Designing a minibinder against a cyanobacterial CheW-like protein

A glutamate stood out at this site, a negative charge on a strand that continued with valine, leucine and valine. The target was a CheW-like domain-containing protein from Cyanobacteriota, and its partner was an 88-residue minibinder. Every structure and outcome here was predicted by computer, and none was measured at the bench.

Target sequence: MFAPPAAPAERVLLMSSGELHLALPIGLVREVLVSAPVSRQGNSSTIAYQEMGEIKTVPVVLGRRPCPDTFTGTLVLMRAESLVGGLLAIACTGLPRLAGVTEKEWEAGSPLPPPWAGGEKSYRQGDRCYTFCAGIQPRA

Starting binder: MKKPNYLRYRFFQFRTPDGIEVVTALSNEGEIIFYFYEDGRLYRFDFPPPRLRRLFGDEDLDPRTARRLLRRFFLRFYPLFRRLARRR

In silico complex, binder last:
Amino acid sequence: MFAPPAAPAERVLLMSSGELHLALPIGLVREVLVSAPVSRQGNSSTIAYQEMGEIKTVPVVLGRRPCPDTFTGTLVLMRAESLVGGLLAIACTGLPRLAGVTEKEWEAGSPLPPPWAGGEKSYRQGDRCYTFCAGIQPRA
Amino acid sequence: MKKPNYLRYRFFQFRTPDGIEVVTALSNEGEIIFYFYEDGRLYRFDFPPPRLRRLFGDEDLDPRTARRLLRRFFLRFYPLFRRLARRR
Repeated sequence: MFAPPAAPAERVLLMSSGELHLALPIGLVREVLVSAPVSRQGNSSTIAYQEMGEIKTVPVVLGRRPCPDTFTGTLVLMRAESLVGGLLAIACTGLPRLAGVTEKEWEAGSPLPPPWAGGEKSYRQGDRCYTFCAGIQPRA
Repeated sequence: MKKPNYLRYRFFQFRTPDGIEVVTALSNEGEIIFYFYEDGRLYRFDFPPPRLRRLFGDEDLDPRTARRLLRRFFLRFYPLFRRLARRR
């Protein structure tokens, strides 16, 4: 068979975090947290994330900066195996949305800035372009 | 100390026997939201938490067990979902 069946839509969470507009594959998303308290100490922002009776300290960013402790919105908790603790929370400017993106709907993208991995493809929705994020780059 | 009172959504994915991919959001209050694509259109069906809290409201419910139960629950109602989605 030469003509493949129609490719299934890739399930992504579309989100904005400051000036970053990301398409996160749903498999990277651990949870979405609404109004989780953010703690900040200097340039380090964290949440206390409870899982299986344990409390883990998870770093929180808004865009490329530490998330302010006045933030009260939505956090997307993602797997980030290259980080200590393996998790990162990303503060959303607005509400994240689930989308299915087919192979034909992906366009060429631009590399994401460090520490973000990915960027080879993007998805346009209206006037906004969401860059595919593959996770967090390993540290050197 | 007391459990945090903020809302949390876990995501699960599974496939129906006829190949429909389903994404589910499950809240720590027992709310279930099913998302699935059929004929290029995204459908969403919400179930409020009070009746399902006893089954799905446990934040420590093992993810594999939760996914299995959610799939079983979806398949029980899937014929109704398709009928509602195709009413046009």

The binder's first strand paired with that target strand, with backbone hydrogen bonds from Leu7 and Tyr9 to target Val34 and Val32. Binder Arg8 formed a salt bridge with the glutamate, Glu31, while the second and third strands covered target Arg11 and Leu98 to Gly100. Each new design was made from the best so far, the working design, and all replacements were in the binder.

The first design combined Leu7→Lys, Glu31→Leu, Phe56→Leu and Leu80→Phe, and predicted binding was weaker. Lys7 kept leucine's backbone bond and packing with target Val34, and the other positions had no steady contact before or after. The contacts did not explain the loss.

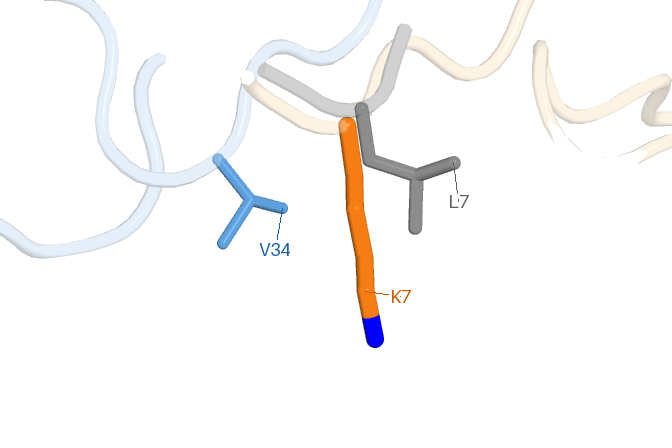
Leu7→Lys beside target Val34, with the old side chain gray, the new one orange and the target blue. The close-ups each come from a single predicted structure, whose polar contacts are dashed; a bond that most other predictions lack is treated as absent in the text.

Arg8→Gln, Phe11→Trp and Tyr37→Met were together predicted to be very damaging. Glutamine lacked the charge for the salt bridge, tryptophan added bulk where Phe11 met target Ile26, Val29 and Val32, and methionine lacked tyrosine's hydroxyl. Any of these might have mattered, but the binder could not be placed reliably.

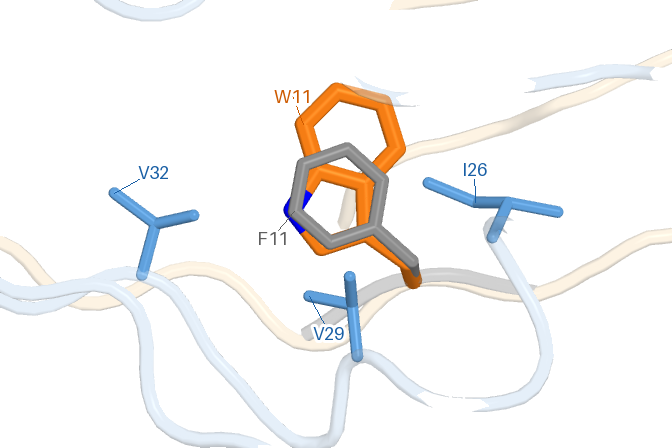
Phe11→Trp, overlaid on the earlier pose, with target Ile26, Val29 and Val32.

With Leu7→Phe, Arg8→Ile, Tyr37→Phe and Asp60→Glu, predicted affinity decreased sharply. No dependable complex emerged. Arg8 and Tyr37 had hydrogen-bonded to the target backbone at Gln50 and Gly100, respectively, so nonpolar substitutes may have cost those bonds along with the salt bridge.

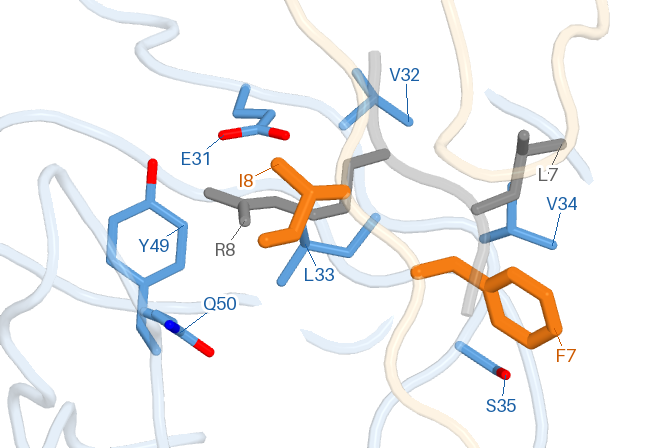
Arg8→Ile and Leu7→Phe along target Glu31 to Ser35.

Gln13→Pro, on its own, underperformed in silico. Glutamine had rested against target Ile26, whereas the proline variant's placement was uncertain. Proline has no backbone amide hydrogen and may have disturbed the first strand.

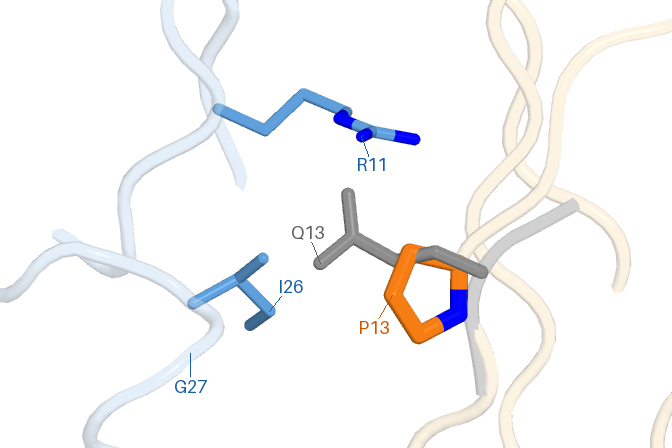
Gln13→Pro near target Arg11, Ile26 and Gly27.

Next came Leu7→Phe, Arg8→Trp, Glu21→Leu and Tyr37→Glu, with much weaker predicted binding. Tryptophan could not reproduce arginine's charge pairing with target Glu31, a plausible cause, although four changes and an unresolved pose left the question open.

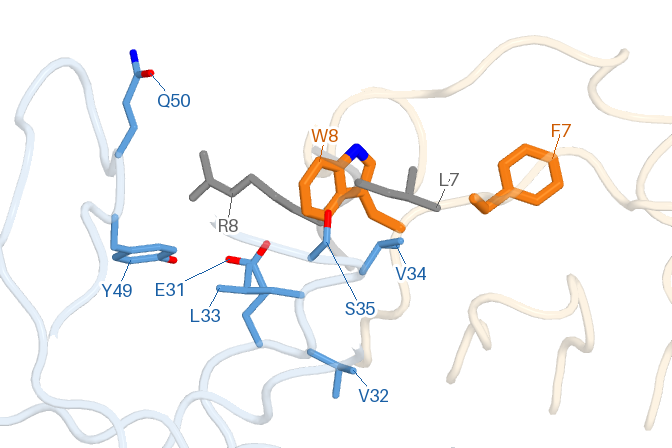
Arg8→Trp and Leu7→Phe with target Glu31, Leu33, Val34 and Gln50.

Arg8→Val, Phe11→Met and Gln13→Leu were predicted to be very harmful as a set. The original side chains had lined the first strand, touching target residues from Ile26 to Leu33. The new contacts were unclear, but greasy substitutes apparently did not suffice.

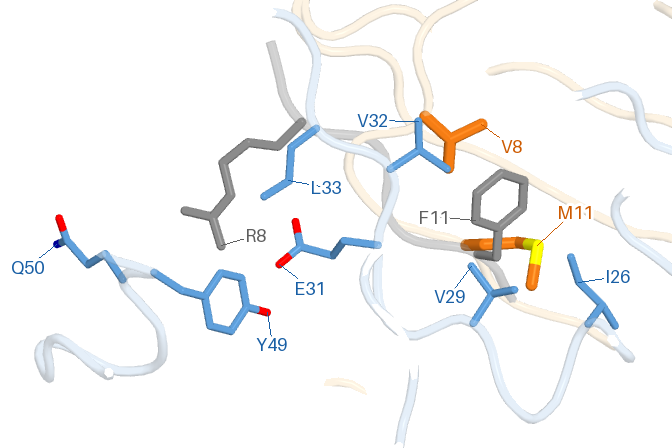
Arg8→Val and Phe11→Met, overlaid on the earlier pose, with target Ile26, Val29 and Glu31.

A design carrying Leu7→Lys, Tyr35→Arg, Tyr37→Trp and Asp60→Arg underperformed in silico. Tyr35 had leaned on target Leu98, and Tyr37 on target Arg11, Ala99 and Gly100. Added positive charge near Arg11 may have been unwelcome, though there was no trustworthy structure to check.

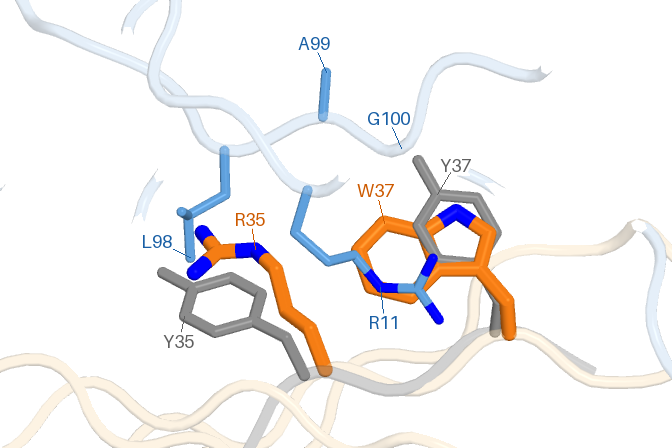
Tyr37→Trp and Tyr35→Arg with target Arg11 and Leu98 to Gly100.

After Pro4→Glu, Tyr6→Phe and Leu42→Phe, predicted affinity decreased greatly. Pro4 and Leu42 had only grazed the target, while Tyr6 lay across its Leu33, Ser35, Ala36 and Pro37. The missing hydroxyl, a looser loop or crowding at position 42 could have contributed, but the binding geometry was unsettled.

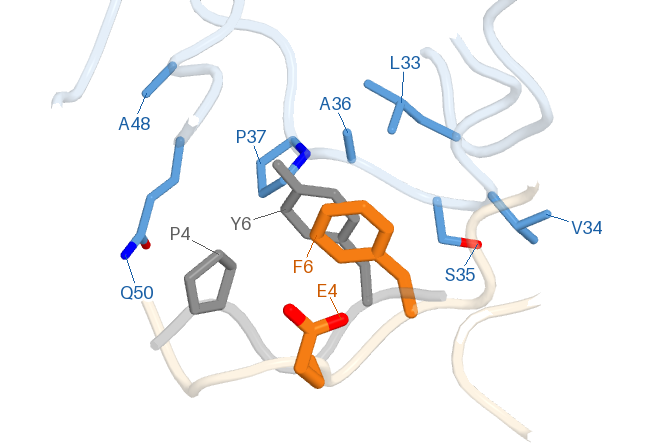
Tyr6→Phe and Pro4→Glu with target Leu33 to Pro37, Ala48 and Gln50.

Leu7→Lys was then tried alone and was predicted to be harmful. Its backbone bond and packing with target Val34 again persisted, so the contacts offered no explanation. Perhaps a charge simply suited that nonpolar neighbor less well. The starting sequence remained the working design.

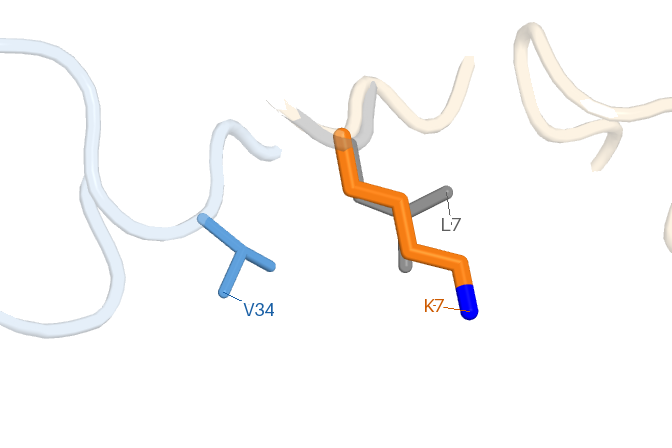
Leu7→Lys against target Val34.

Phe11→Ile, another single replacement, outperformed the working design in silico and took its place. Isoleucine kept the contact with target Ile26, traded Val29 and Val32 for Arg30 and Glu31, and added a backbone-to-backbone hydrogen bond with Arg30. The smaller, beta-branched side chain probably let the strands pair further. Elsewhere, binder Val23 shifted from target Arg11 to Ile26, Leu42 settled against target Leu98, and Asp60 bonded to the backbone of target Gly53.

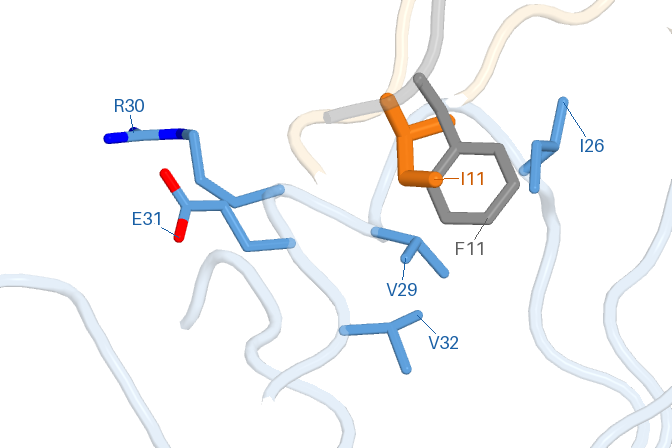
Phe11→Ile with target Ile26 and Val29 to Val32.

On that background, Tyr6→Pro, Gln13→Met and Tyr37→Met made predicted binding far weaker. The two tyrosines had supplied packing and hydrogen bonds to the target backbone at Ala48 and Gly100. Losing both rings may explain why no convincing arrangement was found.

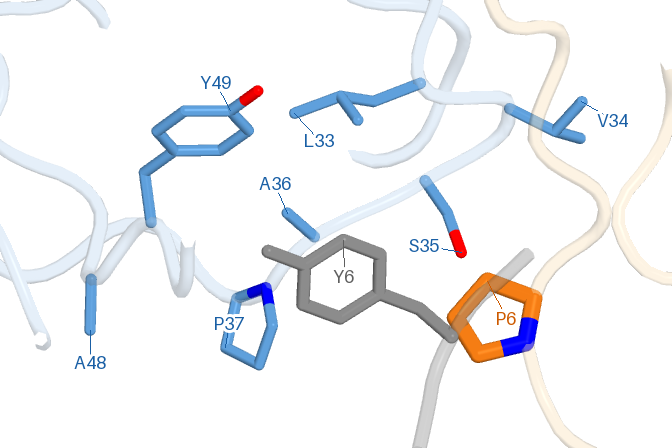
Tyr6→Pro with target Leu33 to Pro37 and Ala48.

Val23→Thr, Glu29→Asp, Tyr43→Glu and Asp60→Glu were predicted to be advantageous, and all four were carried forward. Threonine, shaped like valine but bearing a hydroxyl, stayed against target Leu98, left Ile26 and hydrogen-bonded to Arg11. The longer Glu60 packed against target Met52 and bonded to its backbone instead of that of Gly53. The backbones of binder Glu21 and Tyr35 also gained bonds to target Arg11. Positions 29 and 43 made no steady contact, though no single replacement could be credited.

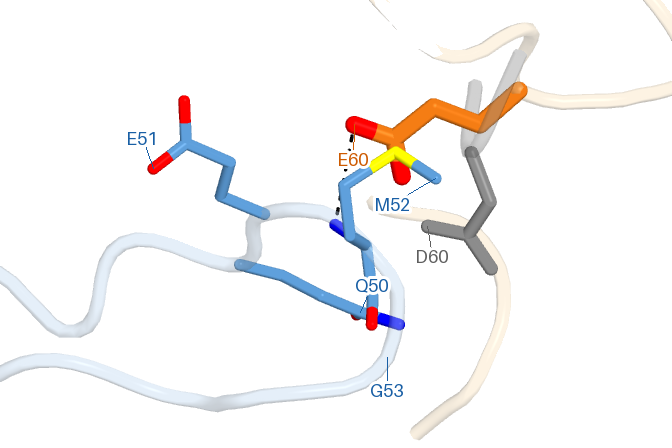
Asp60→Glu beside target Gln50 to Gly53.

Predicted affinity decreased steeply with Tyr9→Asn, Phe36→Tyr, Leu42→Phe and Asp62→Pro. Tyr9 had paired with target Val32, and Leu42 had fitted against target Leu98 and Ala99. Asparagine's poor strand preference or phenylalanine's bulk might have interfered, but the new interface could not be defined.

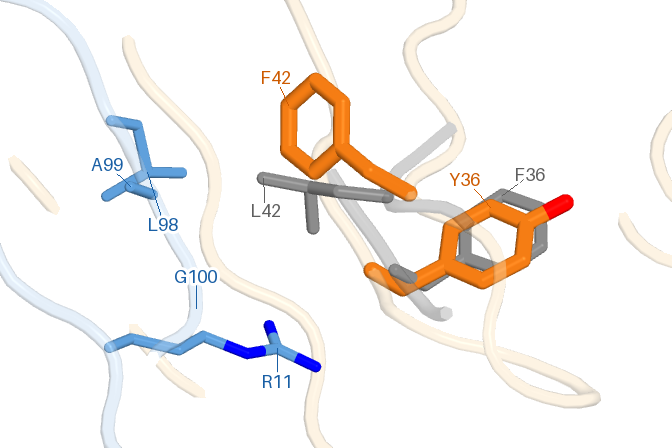
Leu42→Phe and Phe36→Tyr, overlaid on the earlier pose, with target Arg11 and Leu98 to Gly100.

Arg8→Val, Glu21→Leu and Val22→Thr underperformed badly in silico. The model gave no firm placement, and valine could not have kept the salt bridge to target Glu31. Every design lacking Arg8 had fared much worse, which suggested its importance, although it was never replaced alone.

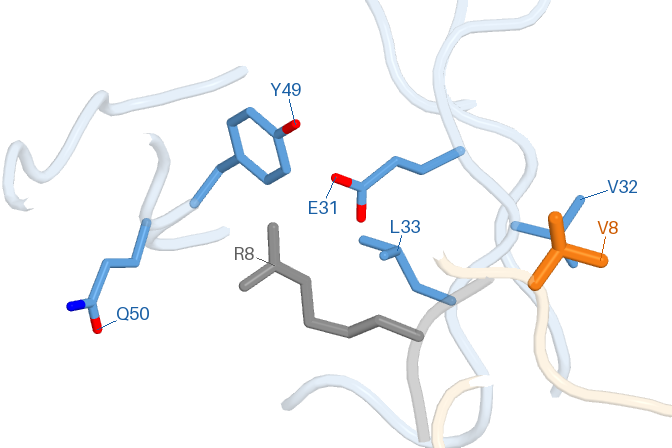
Arg8→Val, overlaid on the earlier pose, with target Glu31, Leu33 and Gln50.

With Asn5→Pro, Tyr37→Glu and Asp62→Pro, predicted binding was stronger, and this became the working design. Pro5 gained a contact with target Pro37, and Pro62 kept aspartate's contact with target Met52. Both prolines may have steadied their loops. Binder Pro4 now met target Gln50, and Tyr6 reached target Ile47 and the Ala48 backbone.

There were losses too. Glu37 gave up tyrosine's bond to target Gly100 and merely brushed Ala9 and Arg11, while binder Leu7 lost its packing with target Val34 and Arg8 its bond to target Gln50. Both Glu37 and Pro62 had appeared in poorer designs, a reminder that a group's outcome need not apply to each member.

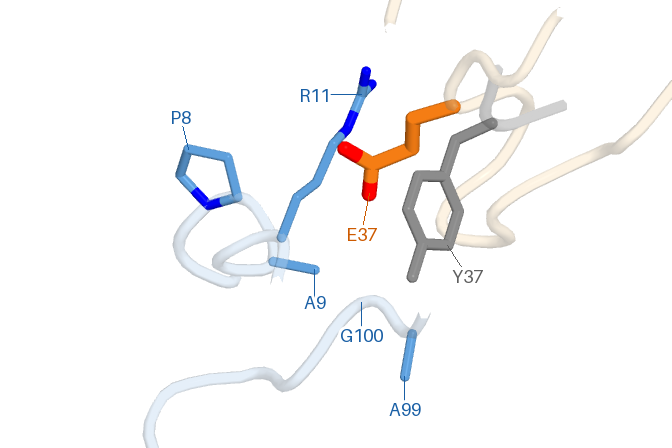
Tyr37→Glu with target Ala9, Arg11 and Gly100.

Arg10→Asn, Glu21→Lys, Leu42→Asn and Leu61→Trp were predicted to be severely damaging. Arg10 had lain against target Glu31, and Glu21 and Leu42 against target Arg11. Reversing a charge beside that arginine and removing leucine's packing with target Leu98 and Ala99 were possible causes, unconfirmed without a reliable pose.

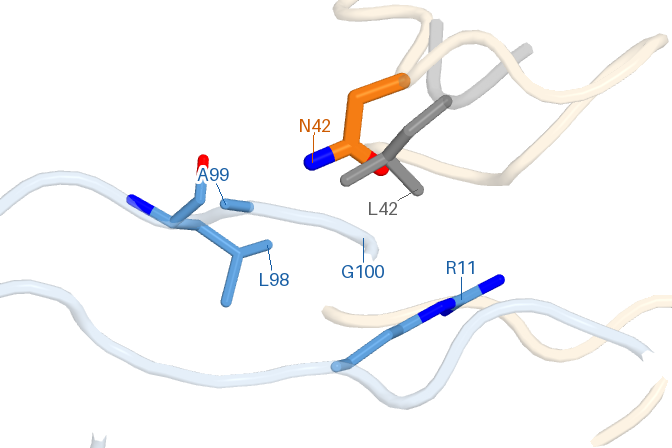
Leu42→Asn, overlaid on the earlier pose, with target Arg11 and Leu98 to Gly100.

The best design overall therefore carried Asn5→Pro, Phe11→Ile, Val23→Thr, Glu29→Asp, Tyr37→Glu, Tyr43→Glu, Asp60→Glu and Asp62→Pro. Its predicted binding was far stronger than at the start, and its interface was modelled with confidence.

Final binder: MKKPPYLRYRIFQFRTPDGIEVTTALSNDGEIIFYFEEDGRLERFDFPPPRLRRLFGDEELPPRTARRLLRRFFLRFYPLFRRLARRR

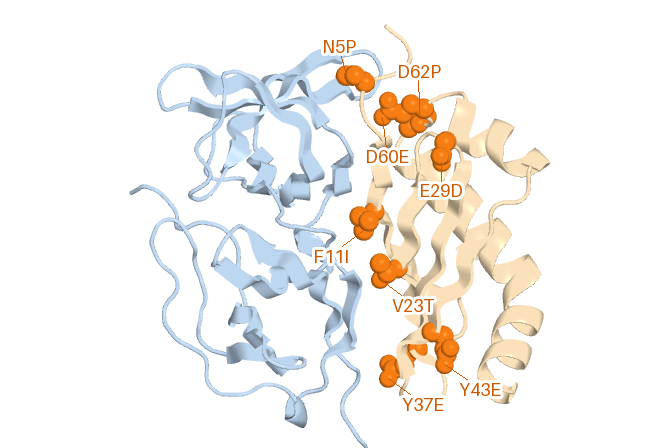
The final complex, with the target pale blue, the binder pale orange and side chains that differ from the start as orange spheres.

The predictions favored a binder strand paired through positions 7, 9 and 11 with target Val34, Val32 and Arg30. Single replacements supported isoleucine over phenylalanine at 11, leucine over lysine at 7, and glutamine over proline at 13. Grouped replacements pointed, less firmly, to arginine at 8 for target Glu31, tyrosine at 6 near target Pro37 and Ala48, a small hydroxyl-bearing residue at 23 and leucine at 42 for target Arg11 and Leu98, glutamate at 60 for target Met52, and loop prolines at 5 and 62. Tyrosine at 37 was dispensable in that setting. The changes to avoid, as far as the predictions went, were losing Arg8 or Tyr6, putting lysine at 7 or poor strand formers in the first strand, and making position 42 bulky or polar.